# Designing a minibinder for an Enterococcus faecium bacteriocin

The target is a lactococcin 972 family bacteriocin from Enterococcus faecium.

Target sequence: MEICCWRRDFNCGVNGFKVYANYYHARAKHSATAKNGRGGQVRSVQKAGVRAYATCNATLTGNTGWWNVY

Starting binder: SELDGELTNKDGNTIDVRIIKFIDDNGNIVYAVFLEKADGKQGSVAIIPFFKIDDAKAIEDLVLKAADDMNFKPTDEDKKLIADLIKEIMQ

The two are predicted to dock like this:
């Protein structure tokens, strides 16, 4: 299951085992974060022009994806 | 289907809200709630599988949690807007 935010070049989803997020920004330092409902969280920080990828174990509920621009 | 809204707290800060409803690969109804700060520096997506038609409060609680994680304190008017958007998309 994948969700796309085309305005921000951001994708996230849940495949039943993992929550994932990826994010691209051509001009700024940025990050993607995958977060579950039990406090699990992974963040990938990348320089401009490099897609950030994050994944962690999914929970039944509470799975989220995040992007940040610095 | 898709519904949009804008929340404004008492400090004048805004967050854009978008709720979509779709069917996943297994045929389950899924809601995704997007929150994006007005400055474009941060956003989130909460992924909410639908279990029952009466889970509107559960969806609202997850949206409020995501707003809190973005350091945004919704007003009572913001909470009503969220509740109304959820009620509408679930109809």
């Amino acid at each position: 299951m994948e969700i796309c935010c085309w305005r921000r070049d951001f994708n996230c989803g849940v495949n039943g085992f993992k929550v994932y997020a990826n994010y691209y920004h051509a001009r700024a330092k940025h990050s993607a974060t995958a977060k579950n409902g039990r406090g699990g969280q992974v963040r990938s920080v990348q320089k401009a022009g490099v897609r950030a990828y994050a994944t962690c174990n999914a929970t039944l509920t509470g799975n989220t994806g995040w992007w940040n621009v610095y | 289907s898709e519904l949009d809204g804008e929340l404004t707290n008492k400090d004048g800060n805004t967050i854009d809200v978008r709720i979509i409803k779709f069917i996943d690969d297994n045929g389950n109804i899924v809601y995704a709630v997007f929150l994006e700060k007005a400055d474009g520096k941060q956003g989130s997506v909460a992924i909410i599988p639908f279990f029952k038609i009466d889970d509107a409060k559960a969806i609202e609680d997850l949206v409020l949690k995501a707003a809190d994680d973005m350091n945004f304190k919704p007003t009572d008017e913001d909470k009503k807007l969220i509740a109304d958007l959820i009620k509408e998309i679930m109809q």

Every structure and binding effect described here is computed, not measured.

## Mutant 1

The binder gets threonine in place of Val30, asparagine in place of Leu35 and tyrosine in place of Gly43. Val30 touches the target's Met1, Leu35 grazes its Trp67, and Gly43 pairs with that tryptophan's backbone. Does this help or harm binding?

Prediction: It harms binding greatly, and the starting design stays. No reliable complex emerges. Tyrosine may crowd the paired strands, though any of the mutations could be responsible.

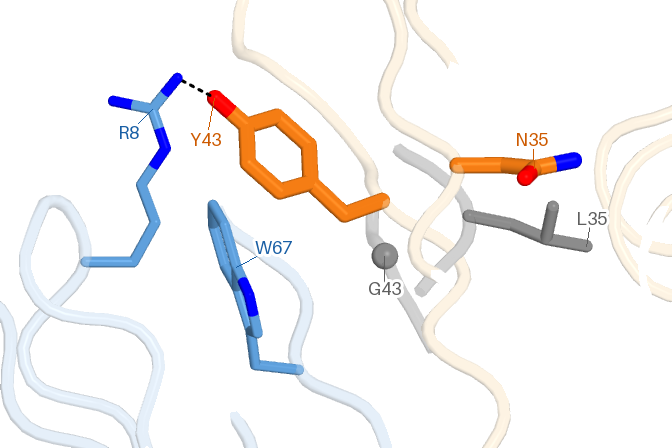
Tyrosine in place of Gly43 and asparagine in place of Leu35 near target Arg8 and Trp67, with old side chains gray, new ones orange and target residues blue. Only one of the repeated predictions is pictured each time, with dashes for its possible hydrogen bonds; a bond that most other predictions lack is treated as absent in the text.

## Mutant 2

Next come glycine in place of Ala32, glutamine in place of Glu36 and leucine in place of Ile47. Ala32 touches target Ile3, while Glu36 forms a salt bridge with target Arg7 and touches Trp67. Ile47 rests on the target's Met1, Ile3, Gly13 and Val14 and pairs with its Asn63 backbone. Does the binder hold on more or less avidly?

Prediction: Less avidly, it seems, and its placement becomes uncertain. Glycine and leucine favor strands less than the residues they replace, which may add to the lost charge.

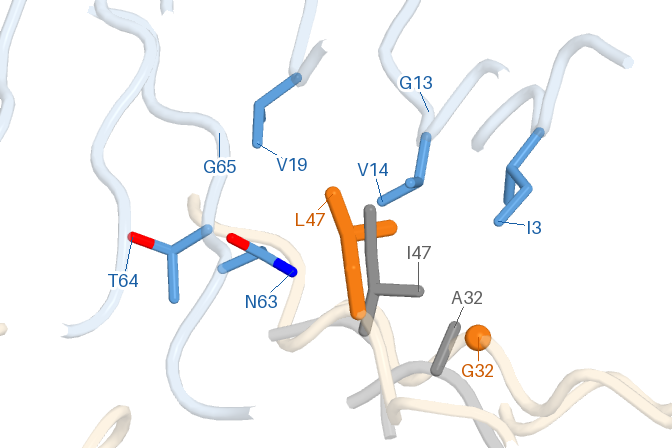
Leucine in place of Ile47 and glycine in place of Ala32, near target Ile3, Val14 and Asn63.

## Mutant 3

This mutant has phenylalanine in place of Lys41, isoleucine in place of Gly43 and histidine in place of Phe51. Lys41 and Gly43 pair with the backbones of target Val69 and Trp67, respectively; Phe51 has no lasting contact. Is binding tighter, looser or the same?

Prediction: Much looser, with no dependable binding arrangement. A side chain at position 43 is again a suspect.

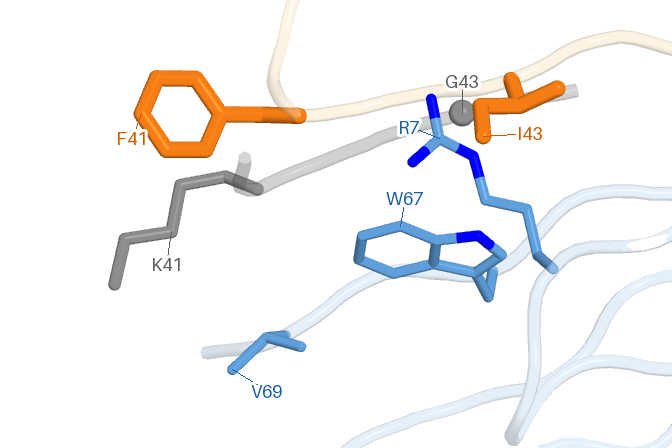
Isoleucine in place of Gly43 and phenylalanine in place of Lys41, near target Arg7, Trp67 and Val69.

## Mutant 4

Try arginine in place of Val30, tryptophan in place of Gly43 and lysine in place of Ala46. The old residues meet the target at Met1, at the Trp67 backbone and, faintly, at Asn63 and Thr64, respectively. Do the mutations help or harm?

Prediction: They do great harm, leaving no credible complex. Tryptophan's bulk could obstruct strand pairing, but the new charges may also matter.

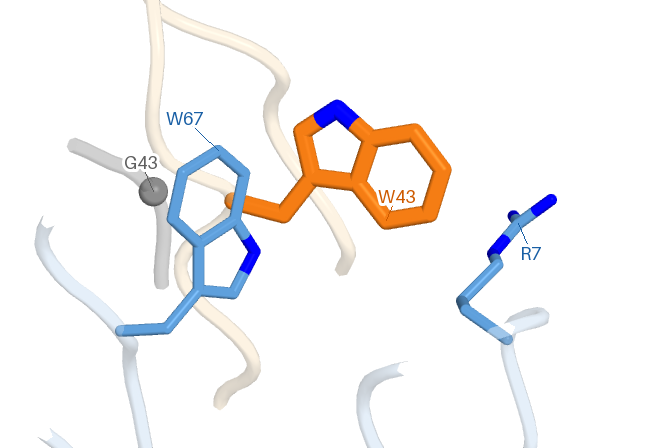
Tryptophan in place of Gly43, near target Arg7 and Trp67.

## Mutant 5

The only mutation is glutamine in place of Glu36, the salt-bridge partner of target Arg7. Is binding more or less avid?

Prediction: Less avid, apparently. Glutamine touches target Trp6 and Trp67 but loses the salt bridge, so the charge probably matters. The complex survives, suggesting that the other mutations contribute to mutant 2's uncertain placement.

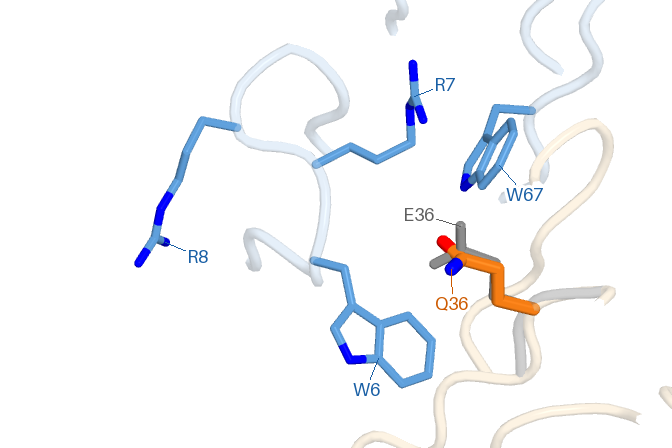
Glutamine in place of Glu36, near target Trp6, Arg7 and Trp67.

## Mutant 6

Consider asparagine alone in place of Gly43, which hydrogen-bonds to the backbone of target Trp67. Tighter, looser or the same?

Prediction: Far looser. This mutation is enough to leave the binder without a reliable placement. Close strand pairing probably leaves no room for a side chain, which would also explain mutants 1, 3 and 4.

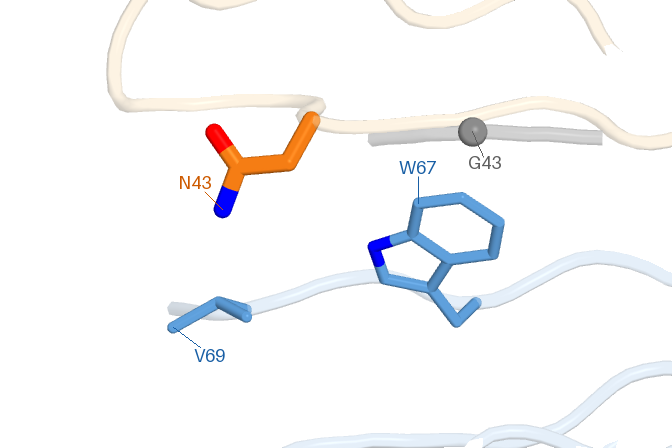
Asparagine in place of Gly43, overlaid on the earlier complex beside target Trp67 and Val69.

## Mutant 7

Does phenylalanine in place of Glu36, which contacts target Arg7 and Trp67, help or harm?

Prediction: It harms. The ring touches Trp67, but aromatic packing apparently cannot repay the lost salt bridge.

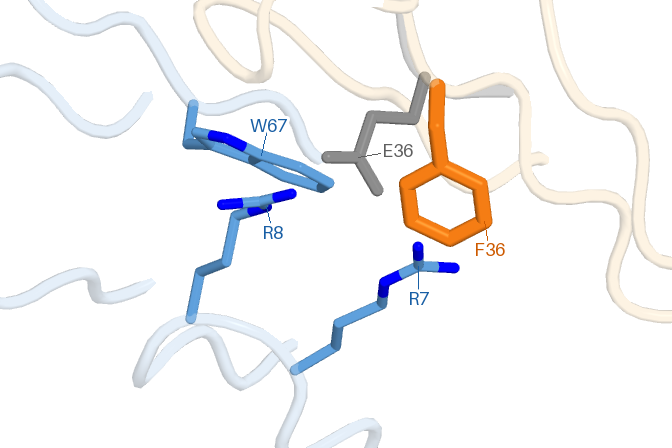
Phenylalanine in place of Glu36, near target Arg7, Arg8 and Trp67.

## Mutant 8

With methionine in place of Glu36, again beside target Arg7 and Trp67, does the binder bind more or less avidly?

Prediction: Less avidly, it seems. Methionine finds no stable partner, and the binder shifts, losing the hydrogen bond from its Gln42 to target Asn68. A third uncharged replacement points again to the value of the acid.

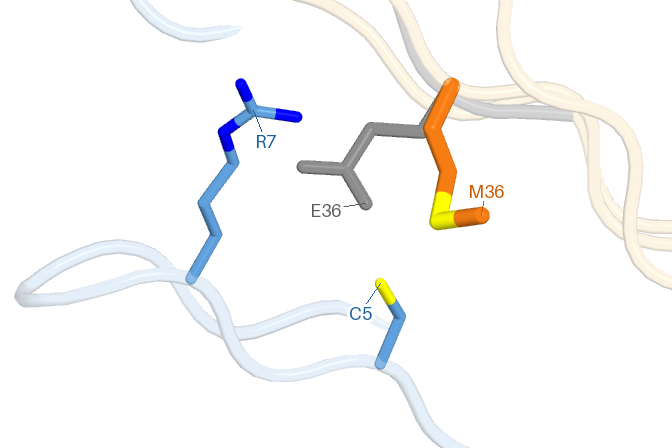
Methionine in place of Glu36 near target Cys5 and Arg7, with the old binder overlaid on the new complex.

## Mutant 9

Here are aspartate in place of Gly43, leucine in place of Asp69 and glutamine in place of Met70. Gly43 pairs with target Trp67. The other two, on a binder helix, touch target Trp66, and Asp69 forms a salt bridge with target Lys35. What is the verdict?

Prediction: Much looser, with no trustworthy complex, so the starting design still stands. Losing the glycine could suffice, which obscures the helix mutations' effects.

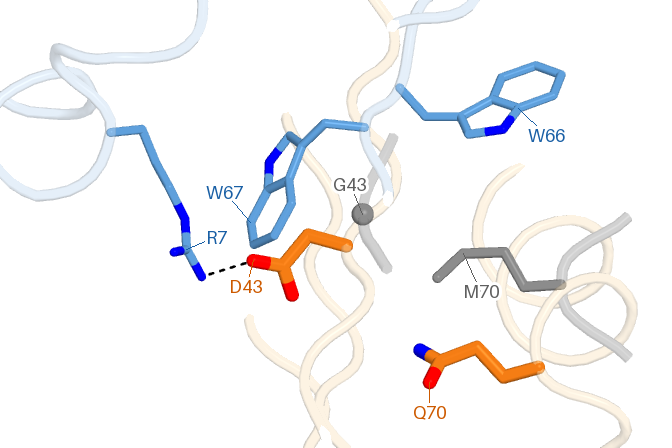
Aspartate in place of Gly43 and glutamine in place of Met70, near target Arg7, Trp66 and Trp67.

## Mutant 10

The binder gets glutamate in place of Phe22, a strand residue lying against target Met1 and Ile3. Does this help or harm?

Prediction: It helps, and this becomes the best design so far. Glutamate has no steady contact, but the binder shifts. Its Ile20 reaches target Ile3, and its Ile47 gains contact with target Cys12 and another hydrogen bond to Asn63, while its helix eases off target Trp66. Removing the ring may let the strands settle better.

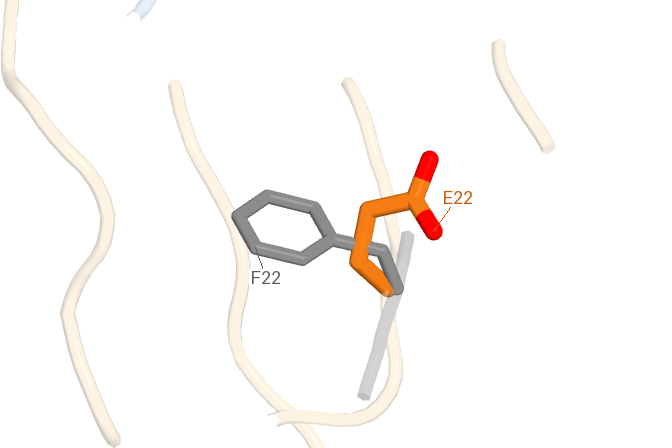
Glutamate in place of Phe22, with the old binder overlaid on the new complex and no target residue near enough to draw.

## Mutant 11

In that new design, Val30 has no lasting target contact. With isoleucine in place of Val30, is binding more or less avid?

Prediction: Less avid, it appears. Isoleucine reaches target Met1, but the binder moves, losing the contact from Ile20 and the extra hydrogen bond from Ile47. The added bulk may undo the previous gains.

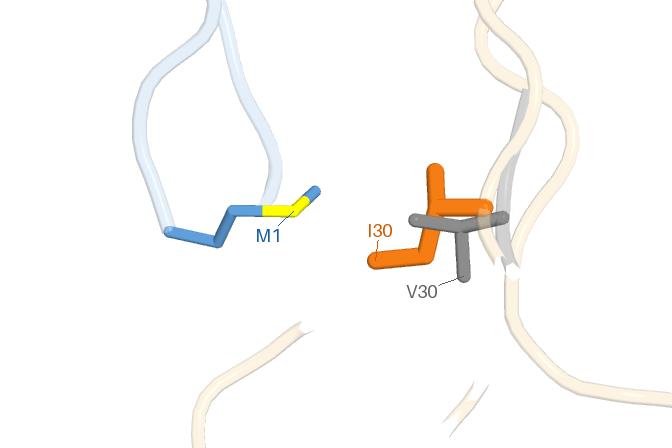
Isoleucine in place of Val30 near target Met1, with the old binder overlaid on the new complex.

## Mutant 12

Take tryptophan in place of Glu36, glutamate in place of Pro49 and glutamate in place of Asp69. The old residues contact the target's Arg7, Val14 and Gly62 backbone, respectively. Tighter, looser or the same?

Prediction: Looser. In a shifted complex, the binder's Trp36 touches target Trp67, its Glu49 still meets Val14, and its Glu69 forms a salt bridge with target Lys35. Losing the bridge to Arg7 is a plausible cost, though it is not isolated here.

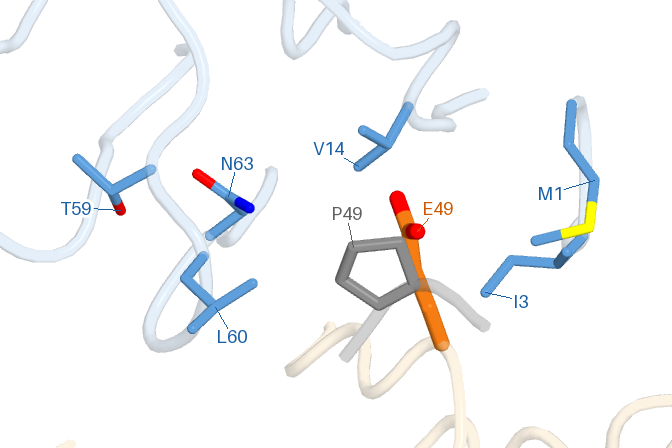
Glutamate in place of Pro49, near target Ile3, Val14 and Asn63.

## Mutant 13

This mutant carries leucine in place of Glu36, tyrosine in place of Gln42 and arginine in place of Met70. Glu36 pairs with target Arg7, Gln42 touches target Trp66 and hydrogen-bonds to Asn68, and Met70 grazes Trp66. Do these help or harm?

Prediction: They harm greatly, and no dependable complex forms. Giving up two polar interactions together may be the reason.

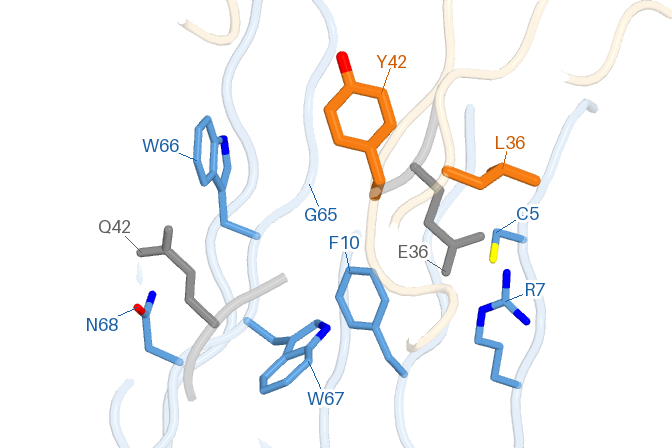
Tyrosine in place of Gln42 and leucine in place of Glu36, overlaid on the earlier complex near target Arg7, Trp66, Trp67 and Asn68.

## Mutant 14

Now try methionine in place of Lys41, tyrosine in place of Val45 and aspartate in place of Ile47. The old residues pair with the backbones of target Val69, Gly65 and Asn63, respectively. Val45 and Ile47 also cover the target around Cys12. More avid or less?

Prediction: Far less avid, it seems, with no reliable placement. A large ring and a charge probably suit this nonpolar patch poorly, though their effects cannot be separated.

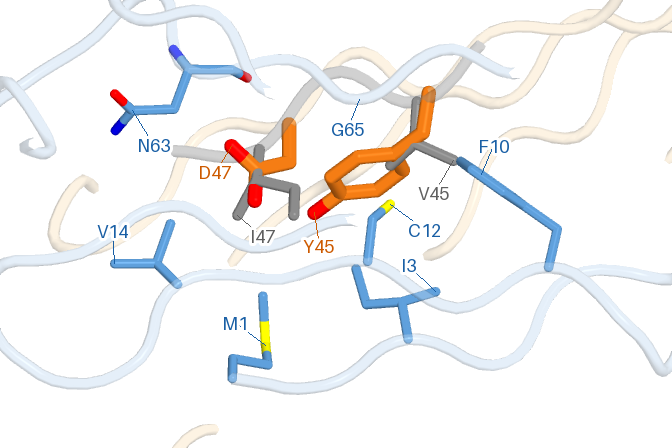
Tyrosine in place of Val45 and aspartate in place of Ile47, near target Phe10, Cys12 and Val14.

## Mutant 15

The binder gets lysine in place of its Glu2, glutamate in place of Lys41 and asparagine in place of Gln42. Glu2 makes no steady contact, Lys41 pairs with target Val69, and Gln42 meets target Trp66 and Asn68. What is the verdict?

Prediction: Tighter, and all three mutations carry forward. Glu41 hydrogen-bonds to target His25 and Trp67, Asn42 bonds to the backbone of target Val69, and the binder's Ala38 reaches Trp67. Lys2 stays out of contact. The new polar network may secure this end of the strand, but no single mutation can take the credit.

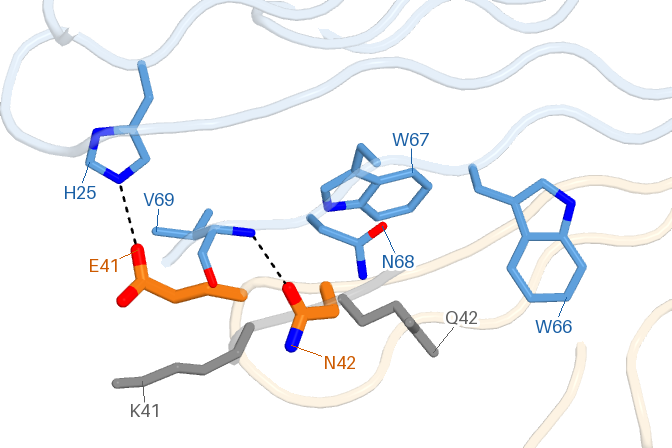
Glutamate in place of Lys41 and asparagine in place of Gln42, near target His25, Trp67, Asn68 and Val69.

## Mutant 16

Consider isoleucine in place of Val17, valine in place of Ala38 and lysine in place of Asp39. Only Ala38 steadily touches the target, at Trp67. Do the mutations help or harm?

Prediction: They help, and are kept. Val38 stays on Trp67, Ile17 grazes target Trp6, and Lys39 finds no partner. The binder shifts, bringing its Asp16 and Arg18 against Trp6 while losing contacts with target Arg7 and His25. Covering Trp6 may outweigh those losses, though the responsible mutation is unclear.

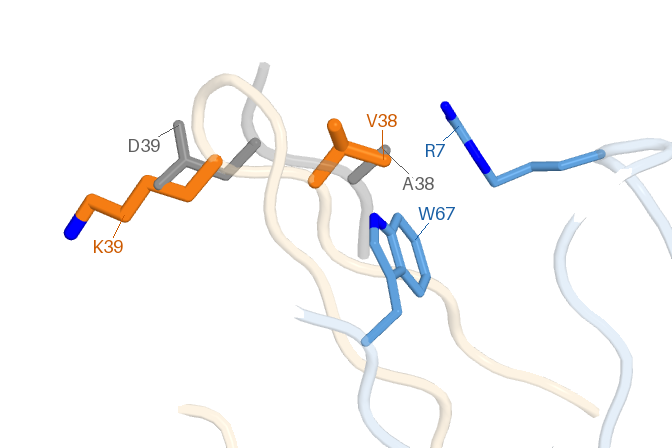
Valine in place of Ala38 and lysine in place of Asp39, near target Arg7 and Trp67.

## What the target wants

Mutant 16, which combines its mutations with those of mutants 10 and 15, is the best design overall and is predicted to bind far better than the starting binder.

Final binder: SKLDGELTNKDGNTIDIRIIKEIDDNGNIVYAVFLEKVKGENGSVAIIPFFKIDDAKAIEDLVLKAADDMNFKPTDEDKKLIADLIKEIMQ

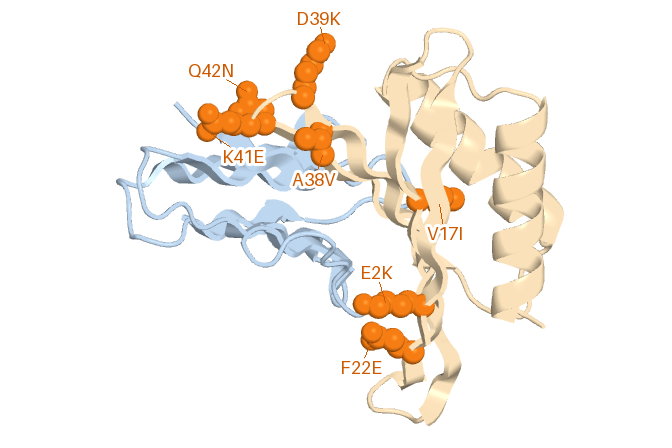
The final complex, with the target pale blue, the binder pale orange and side chains that differ from the start as orange spheres.

The predictions favor a binder strand that pairs with the target's backbone at Asn63, Gly65 and Trp67. On the binder, they favor glycine at 43, compact hydrophobic Val45 and Ile47 over the target's Phe10, Cys12 and Val14, and polar Glu41 and Asn42 near its C-terminus. In the final model, binder Asp16, Arg18, Phe34 and Glu36 surround target Trp6, while Glu36 and Val38 touch target Trp67.

Glutamate is favored over every alternative tried at binder position 36, although its salt bridge to target Arg7 is absent from the final model. It also beats phenylalanine at 22, despite ending up near the like charge of the target's Glu2.

The predictions argue against any side chain at 43, uncharged residues at 36, extra bulk at 30 and, less certainly, a large ring at 45 or a charge at 47.